# Editing a helical minibinder against a Legionella QdtA cupin protein

The surface this binder covers is made mostly of loops, with aromatic and aliphatic side chains lying among charged residues and exposed backbone. It belongs to a sugar 3,4-ketoisomerase QdtA cupin domain-containing protein from Legionella, and the 91-residue minibinder meets it with helices 2 and 3.

Target sequence: MKDELVEIREFKSIGDDERGVTQEFSIGKNQSEFLCITRKKDTISGNNYHLGIENSLSPKRFVLLTGCIELVYRQVDSHQKHSKVLKAPCIIAIKPKVIHAVKAITDILLLECNSLADIQKDNFKVLV

Starting binder: NFARYMRLIEEAMELPDKVFSGEEGARRRLINLLQQIQQIIAERFNEEEQYEAINVILKIVESKSAEEQLSYLQQLKALVEEFIRRAEASQ

In silico complex, binder last:
Amino acid sequence: MKDELVEIREFKSIGDDERGVTQEFSIGKNQSEFLCITRKKDTISGNNYHLGIENSLSPKRFVLLTGCIELVYRQVDSHQKHSKVLKAPCIIAIKPKVIHAVKAITDILLLECNSLADIQKDNFKVLV
Amino acid sequence: NFARYMRLIEEAMELPDKVFSGEEGARRRLINLLQQIQQIIAERFNEEEQYEAINVILKIVESKSAEEQLSYLQQLKALVEEFIRRAEASQ
């Protein structure tokens, strides 16, 4: 079912042999700066939204590299909460004005596809 | 805490004329001040108060004229003053 607030994309498998697996993914836009993030099981991160002023935040993109999360989210002008359980690997795109939080179900490794400066310019704290 | 919050709102209220005259950096400075204001609100006030504040903050961001933007900034100031009164009454 298509979700208008978030988009989840899978990696594409291109090789699987005795050495391991090779997979390809795209974040859909050029990006040279990333945040590499680890989180311990049972921690909660986020509780924010972005206006999407910077291209890297329209949409905001994460790459979940290891582990499992619960993504909880809602549009800023709605009280209706949504939830998805997501397993690595995947790409997660979150639209501007979508309040979101990430609960680490396991230890996780994420890439956030923006610079720190982009977040510092456009980050609005609020509980989901 | 509230002194800092009131300074942030007062600084933001000086910006609408600069934003709509096209002064470089004025809109980014306004956004930065609004982020700090919302962070304070998120730390101190309940979910419904945060919802009310977000609605006004988005109207400030989306304003089409300096007069409109200043009007919404005045509404945000009044809203936070009301939150403070509610918090003090519950002590």

Every structure and every shift in binding here comes from computation, not experiment. Each variant is built on and compared with the working design, meaning the best one so far. Edits are always to the binder.

## 1. R28->K + Q38->P + I54->L + E62->N

On helix 2, R28 sits near the like charge of target K121, while Q38 rests on target F124 and hydrogen-bonds to Y49 and the K125 backbone. On helix 3, I54 contacts target Y49, V76 and V126, and E62 forms a salt bridge with target K97.

Predicted affinity decreases sharply, and no reliable binding mode emerges. Proline disrupts helices, making P38 the obvious suspect, though its effect is not isolated.

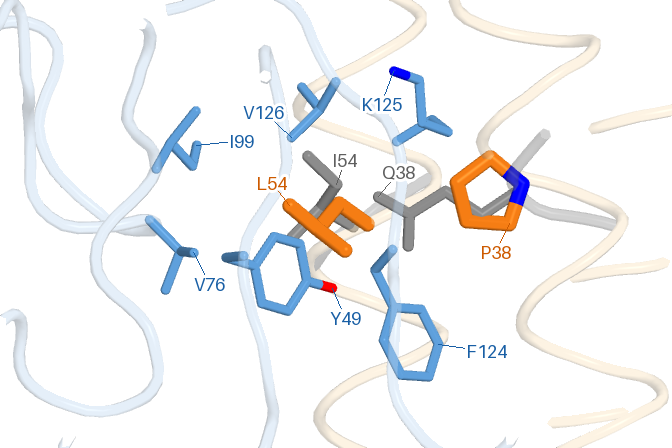
I54->L and Q38->P overlaid on the earlier design's pose, with old side chains gray, new ones orange, and target residues including Y49, V76 and F124 blue. In every panel, a dashed line is a polar contact in that particular model; a bond that most other predictions lack is treated as absent in the text.

## 2. L58->W

Binder L58, on helix 3, lies against target V76 and K97. This single edit brings a large decrease in predicted affinity and leaves the binder's placement uncertain. The site probably lacks room for an indole ring.

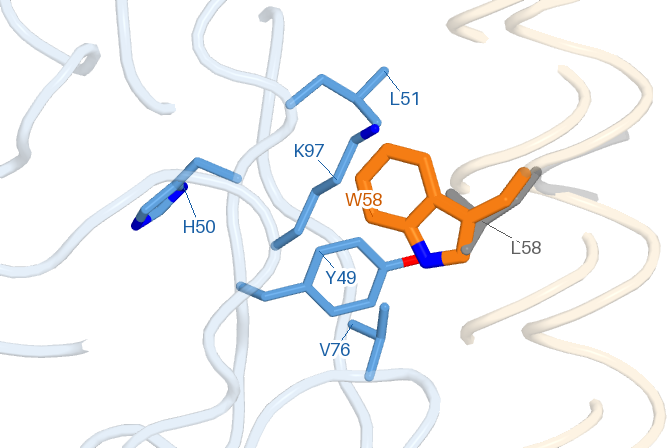
L58->W beside target Y49, L51, V76 and K97.

## 3. R28->Y + Q35->E + Q38->I + Y51->Q

Binder Q35, on helix 2, hydrogen-bonds to the target backbone at Q120, D122 and N123. Binder Y51, on helix 3, bonds to the target's D77 backbone and leans on H79. R28 neighbours target K121, and Q38 meets target Y49, F124 and K125.

The result is a steep decrease in predicted affinity, with no dependable complex to inspect. One possible contributor is that glutamate cannot donate hydrogen bonds as glutamine does and would put a negative charge near backbone carbonyls.

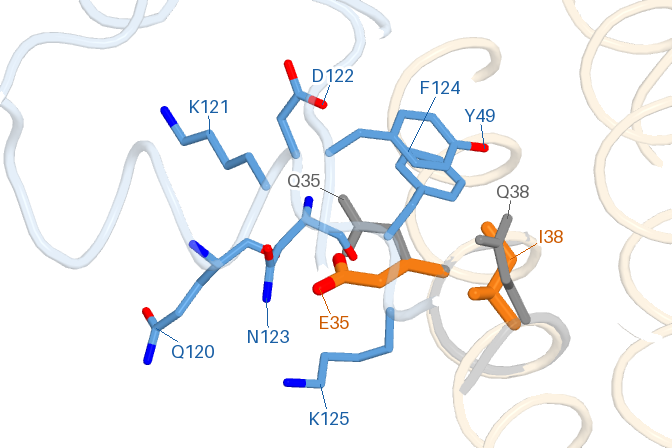
Q35->E and Q38->I on the earlier design's pose, with target Y49 and Q120 through K125.

## 4. Y51->R + L58->E

Binder Y51 contacts target D77 and H79, and L58 contacts target V76 and K97. With both replaced, predicted affinity decreases greatly and the docking is unresolved. Burying charges where a ring and an aliphatic group sat may cost too much, but the edits cannot be judged separately.

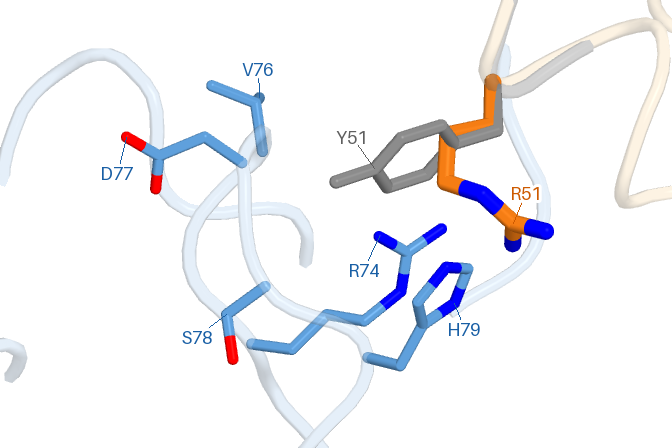
Y51->R on the earlier design's pose, near target R74, D77 and H79.

## 5. I54->T

Binder I54 sits against target Y49, V76 and V126. Predicted affinity increases substantially, and this variant becomes the working design.

T54 keeps target Y49 and V76 but gives up V126. Binder Q50 now meets target L127 and bonds to its backbone, Y51 adds a hydrogen bond to the target's S78 backbone, and Q38 loses its bond to target K125. Threonine is branched like isoleucine but smaller, which may let helix 3 settle more closely.

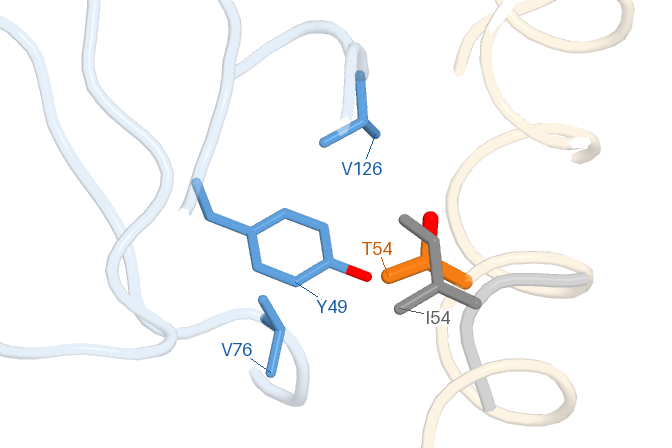
I54->T among target Y49, V76 and V126.

## 6. R28->V + L34->W + Q38->W + I57->Y

Binder L34 (helix 2) grazes target F124, and I57 (helix 3) grazes target Y49 and F124. Q38 contacts both rings, while R28 lies near target K121.

Predicted affinity decreases heavily, and the model cannot place the binder with confidence. Adding several large aromatics around the same target rings plausibly overcrowds them, since a light contact need not mean spare room.

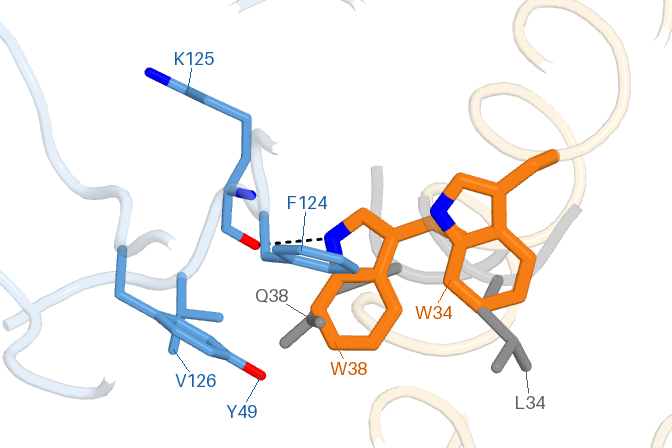
Q38->W and L34->W near target Y49, F124 and K125.

## 7. L34->K + L58->Y

Binder L34 brushes target F124, and L58 now rests on target Y49 and V76. A large decrease in predicted affinity follows, without a trustworthy pose. Tyrosine may be too bulky at 58, as tryptophan seems to be, although a lysine beside the target's phenyl ring could also hurt.

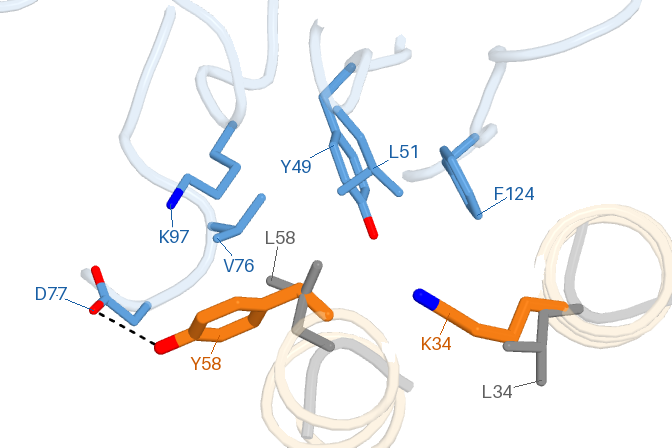
L58->Y and L34->K with target Y49, V76, K97 and F124.

## 8. Q35->A + Q38->H + E47->S + L58->S

Binder Q35 bonds to the target backbone around D122, Q38 meets target Y49 and F124, and L58 meets target Y49 and V76. E47, on helix 3, pairs with target K81 and touches L127.

Here predicted affinity decreases steeply and the bound arrangement is unclear. Shortening several side chains at once probably strips away too much packing.

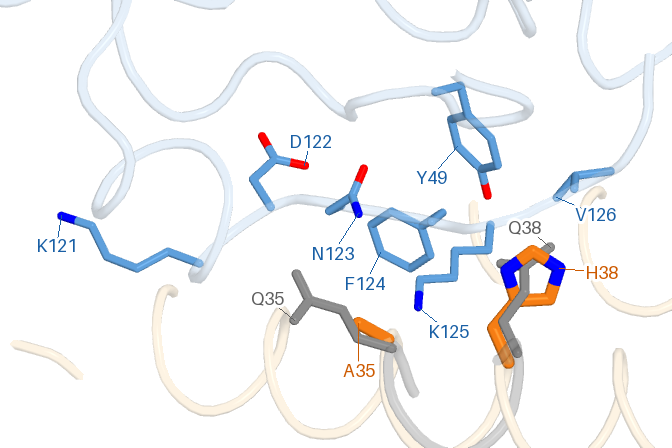
Q35->A and Q38->H facing target Y49, D122, N123 and F124.

## 9. R28->Q

Binder R28 holds its positive charge close to target K121. Predicted affinity is essentially unchanged, so the working design keeps arginine. Q28 rests against that lysine and hydrogen-bonds to its backbone, but this apparently friendlier contact earns no clear benefit.

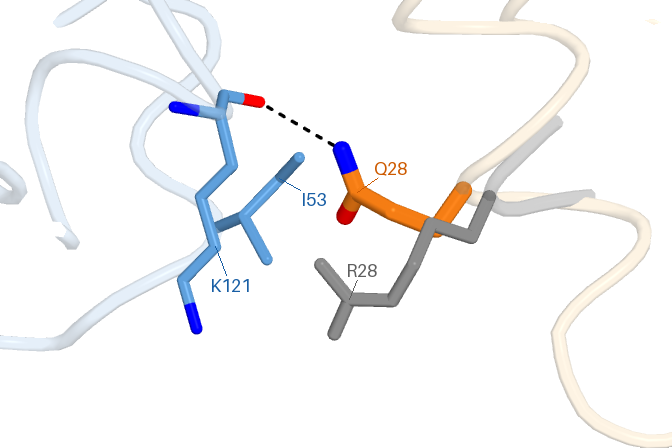
R28->Q near target I53 and K121.

## 10. E47->D + E48->Q

Binder E47 bridges to target K81 and touches L127, while its neighbour E48 hydrogen-bonds to target H79. Together the edits decrease predicted affinity.

D47 only skims target L127, and Q48 only skims target H79. Elsewhere, binder Q35 and Y51 lose their bonds to target D122 and S78, respectively, and Q38 loses its packing on target Y49. Loosening this end of helix 3 may shift the wider interface.

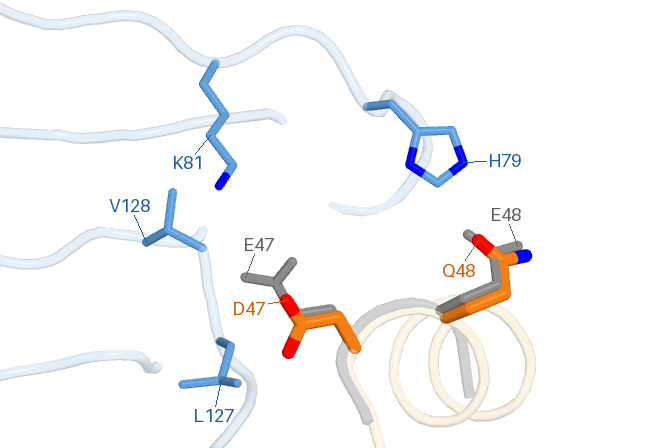
E47->D and E48->Q beside target H79, K81 and L127.

## 11. R28->D + Q50->I + Y51->S + E62->Q

Binder Q50 bonds to the target backbone at L127, and Y51 does so at D77 and S78 while covering H79. R28 is near target K121, and E62 pairs with target K97.

Predicted affinity decreases drastically, leaving no credible pose. Losing a ring, a hydrogen-bonding amide and a charge along helix 3 could explain it, though their shares are unknown.

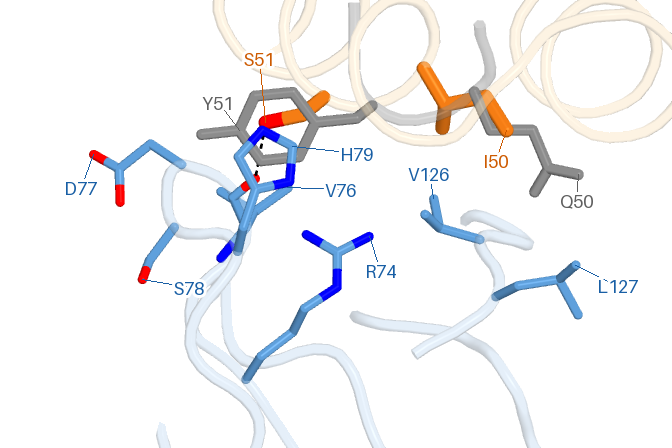
Y51->S and Q50->I with target D77, S78, H79 and L127.

## 12. Q35->M + I57->T

Binder Q35 hydrogen-bonds to the target's Q120, D122 and N123 backbone, and I57 just reaches target Y49 and F124. Predicted affinity increases, and both edits enter the working design.

M35 lies along target K121, D122, N123 and F124, and T57 settles onto that same F124. Binder Q38 trades its contacts with target Y49 for a bond to the K125 backbone. Flexible nonpolar packing may repay the lost hydrogen bonds, or the smaller threonine may allow a closer fit.

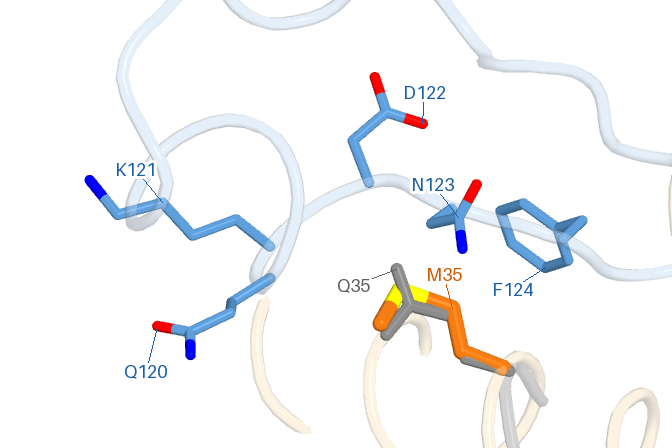
Q35->M along target Q120 through F124.

## 13. M35->Q + T57->F

Binder M35 covers target K121 through F124, the last of which T57 also contacts. The pair causes a large decrease in predicted affinity.

Q35 recovers its backbone bonds, but F57 hardly reaches target Y49 and leaves F124, while binder L58 loses target Y49. Since glutamine served in earlier working designs, suspicion falls partly on the bulk of phenylalanine, which may push helix 3 away.

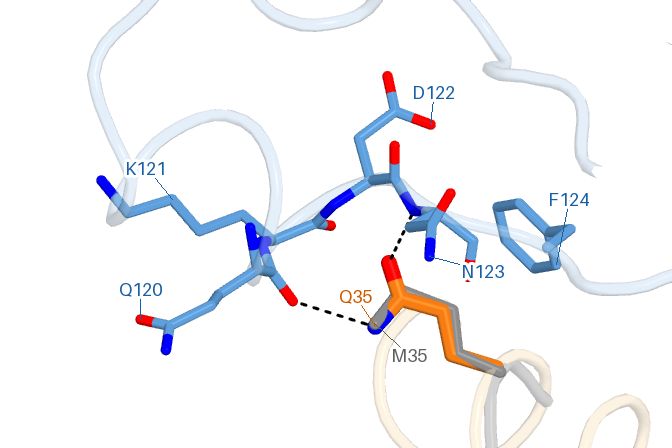
M35->Q along target Q120 through F124.

## 14. I31->L + L34->I + M35->F + E62->D

Binder I31, on helix 2, contacts target L51, I53 and F124. L34 brushes target F124, M35 spans target K121 through F124, and E62 pairs with target K97. Predicted affinity decreases markedly.

L31 and I34 make only faint contact, F35 reaches just target N123 and F124, and binder T57 comes off target F124. D62 retains the salt bridge. A rigid ring may follow the loop less well than methionine, but the other edits could contribute.

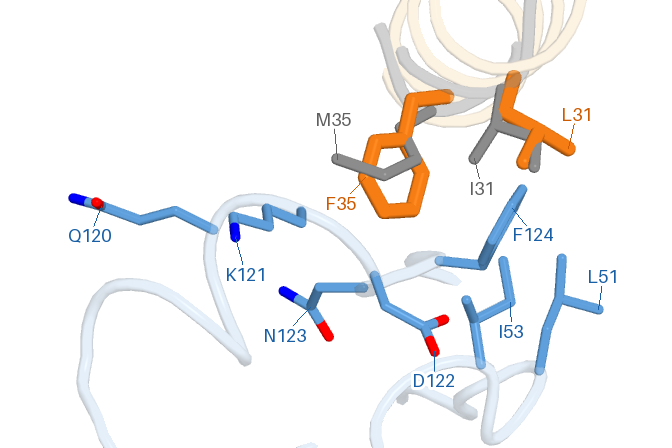
M35->F and I31->L near target L51, I53, N123 and F124.

## 15. Y51->D

Binder Y51 now lies across target R74, D77, S78 and H79, bonding to the D77 backbone. With aspartate there, predicted affinity decreases sharply.

D51 forms a salt bridge with target R74 and E47 gains contact with target L127, but the ring's packing disappears, as does the bond from E48 to target H79. An ion pair seems a poor substitute for broad coverage of this loop.

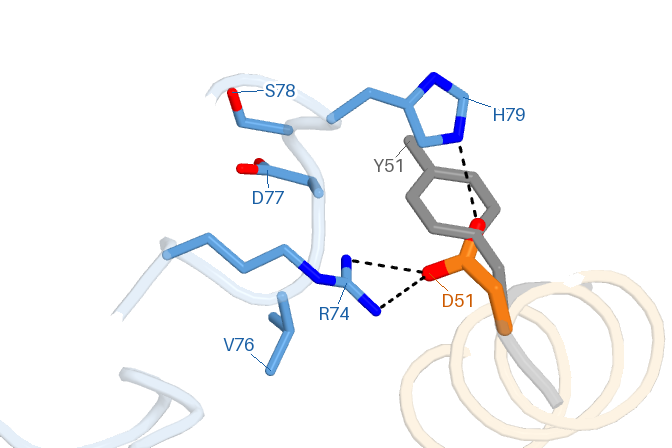
Y51->D beside target R74, D77, S78 and H79.

## 16. R28->Q + I31->L + Q38->A + Y51->F

In the working design, R28 touches target K121 and bonds to its backbone, and I31 contacts target L51, I53 and F124. Q38 meets target F124 and the K125 backbone, while Y51 covers the loop around target D77. Predicted affinity increases, and all four edits carry forward.

F51 still covers target R74, D77, S78 and H79 without the hydrogen bond, suggesting that the ring matters more than the hydroxyl. Q28 preserves arginine's contacts, and L31 and A38 touch the target only lightly. These contacts do not explain the gain, and no single edit can claim it.

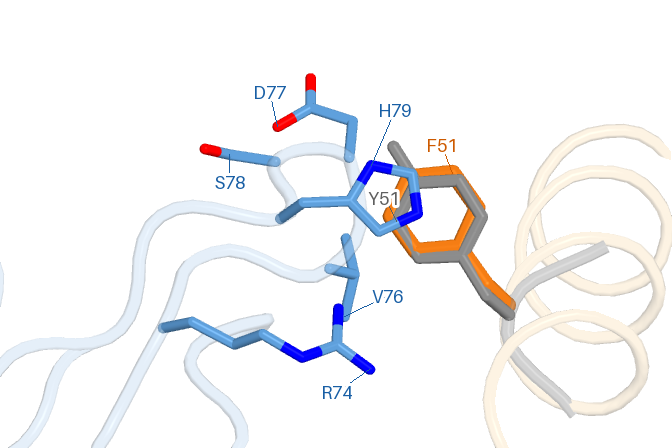
Y51->F beside target R74, D77, S78 and H79.

## 17. L31->Y

Binder L31 makes glancing contact with target L51, I53 and F124. Predicted affinity holds about level, and leucine stays. Y31 sits more fully on target L51 and I53, so the position appears to accept a ring without rewarding it.

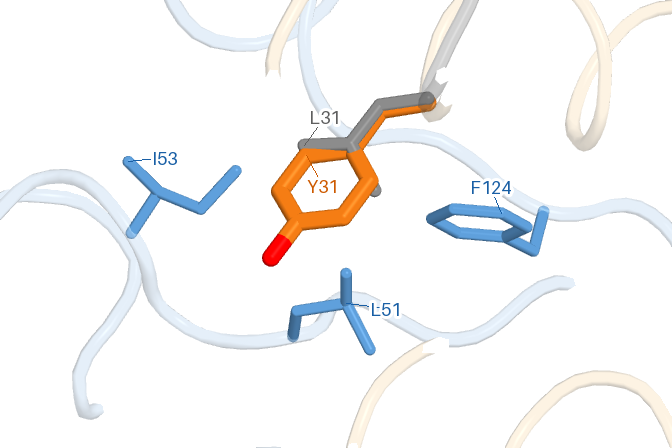
L31->Y near target L51, I53 and F124.

## 18. A38->I + Q39->E

On helix 2, A38 skims target F124 and K125, and Q39 skims the same lysine. The outcome is a large decrease in predicted affinity.

The new contacts look attractive: I38 meets target F124, E39 bridges to target K125, and binder N55 reaches target D77. However, binder A42 loses target K125 and L58 loses target Y49. A branched side chain at 38 may tilt the binder off these contacts, though E39 could share responsibility.

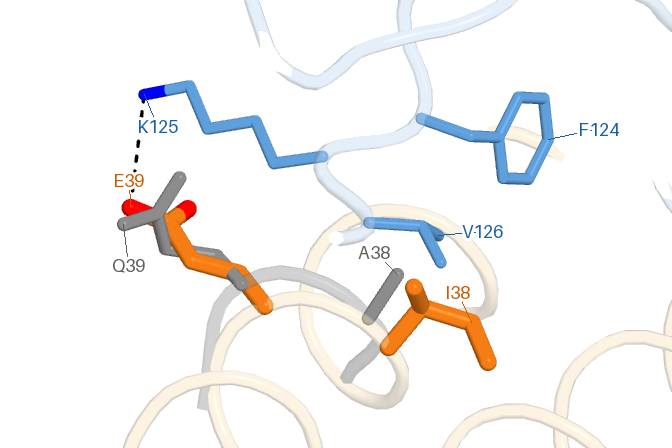
A38->I and Q39->E facing target F124, K125 and V126.

## 19. E47->D

Binder E47 pairs with target K81 and rests on L127. There is no clear change in predicted affinity, and the working design retains glutamate.

D47 keeps target L127 but loses the salt bridge, which therefore seems dispensable here. That points toward E48->Q, or the combination, as the trouble in variant 10, although the surrounding sequence differs.

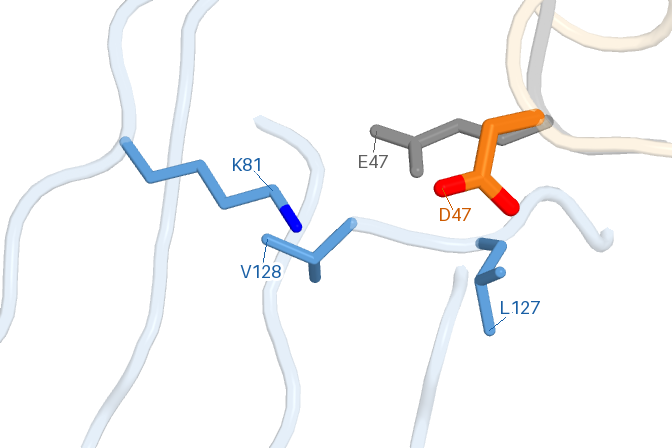
E47->D near target K81, L127 and V128.

## The final design and what this target wants

The best design is variant 16, with predicted affinity far above the start. It carries R28->Q + I31->L + Q35->M + Q38->A + Y51->F + I54->T + I57->T.

Final binder: NFARYMRLIEEAMELPDKVFSGEEGARQRLLNLLMQIAQIIAERFNEEEQFEATNVTLKIVESKSAEEQLSYLQQLKALVEEFIRRAEASQ

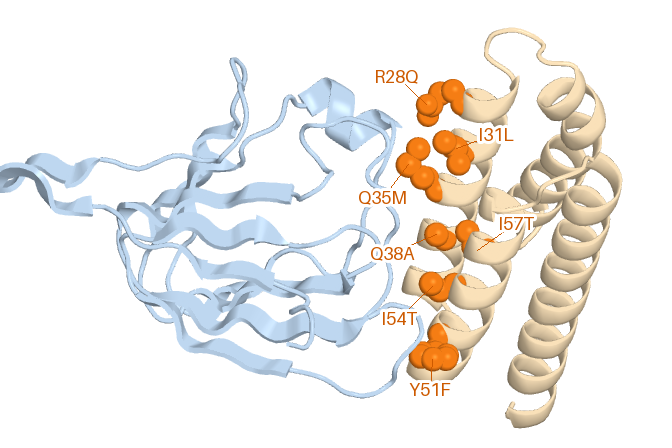
The final complex, with the target pale blue, the binder pale orange, and side chains that differ from the start as orange spheres.

The predictions favor modest side chains over the target's Y49, V76 and F124. Threonine at binder position 54 is the only edit shown to help alone, and every variant replacing binder L58 fares much worse. Flexible M35 along the target's K121 to F124 loop and small T57 against F124 are favored as a pair. Binder position 51 wants an aromatic ring across target R74, D77, S78 and H79, with the hydroxyl apparently optional.

Around this centre, binder A42 and V61 rest on target K125 and L51, respectively. E48 hydrogen-bonds to target H79, Q50 to the target's L127 backbone, and E62 pairs with target K97, though none of these is tested alone. Binder positions 28, 31 and 47 each tolerate the single edit tried there.

The predictions argue against a bulky ring at binder position 58 and against exchanging the ring at 51 for a small or charged group. On the weaker evidence of combined edits, they also disfavor aromatics at 34, 35 and 57, and proline, branching or rings at 38. A new salt bridge is not expected to make up for lost packing on these loops.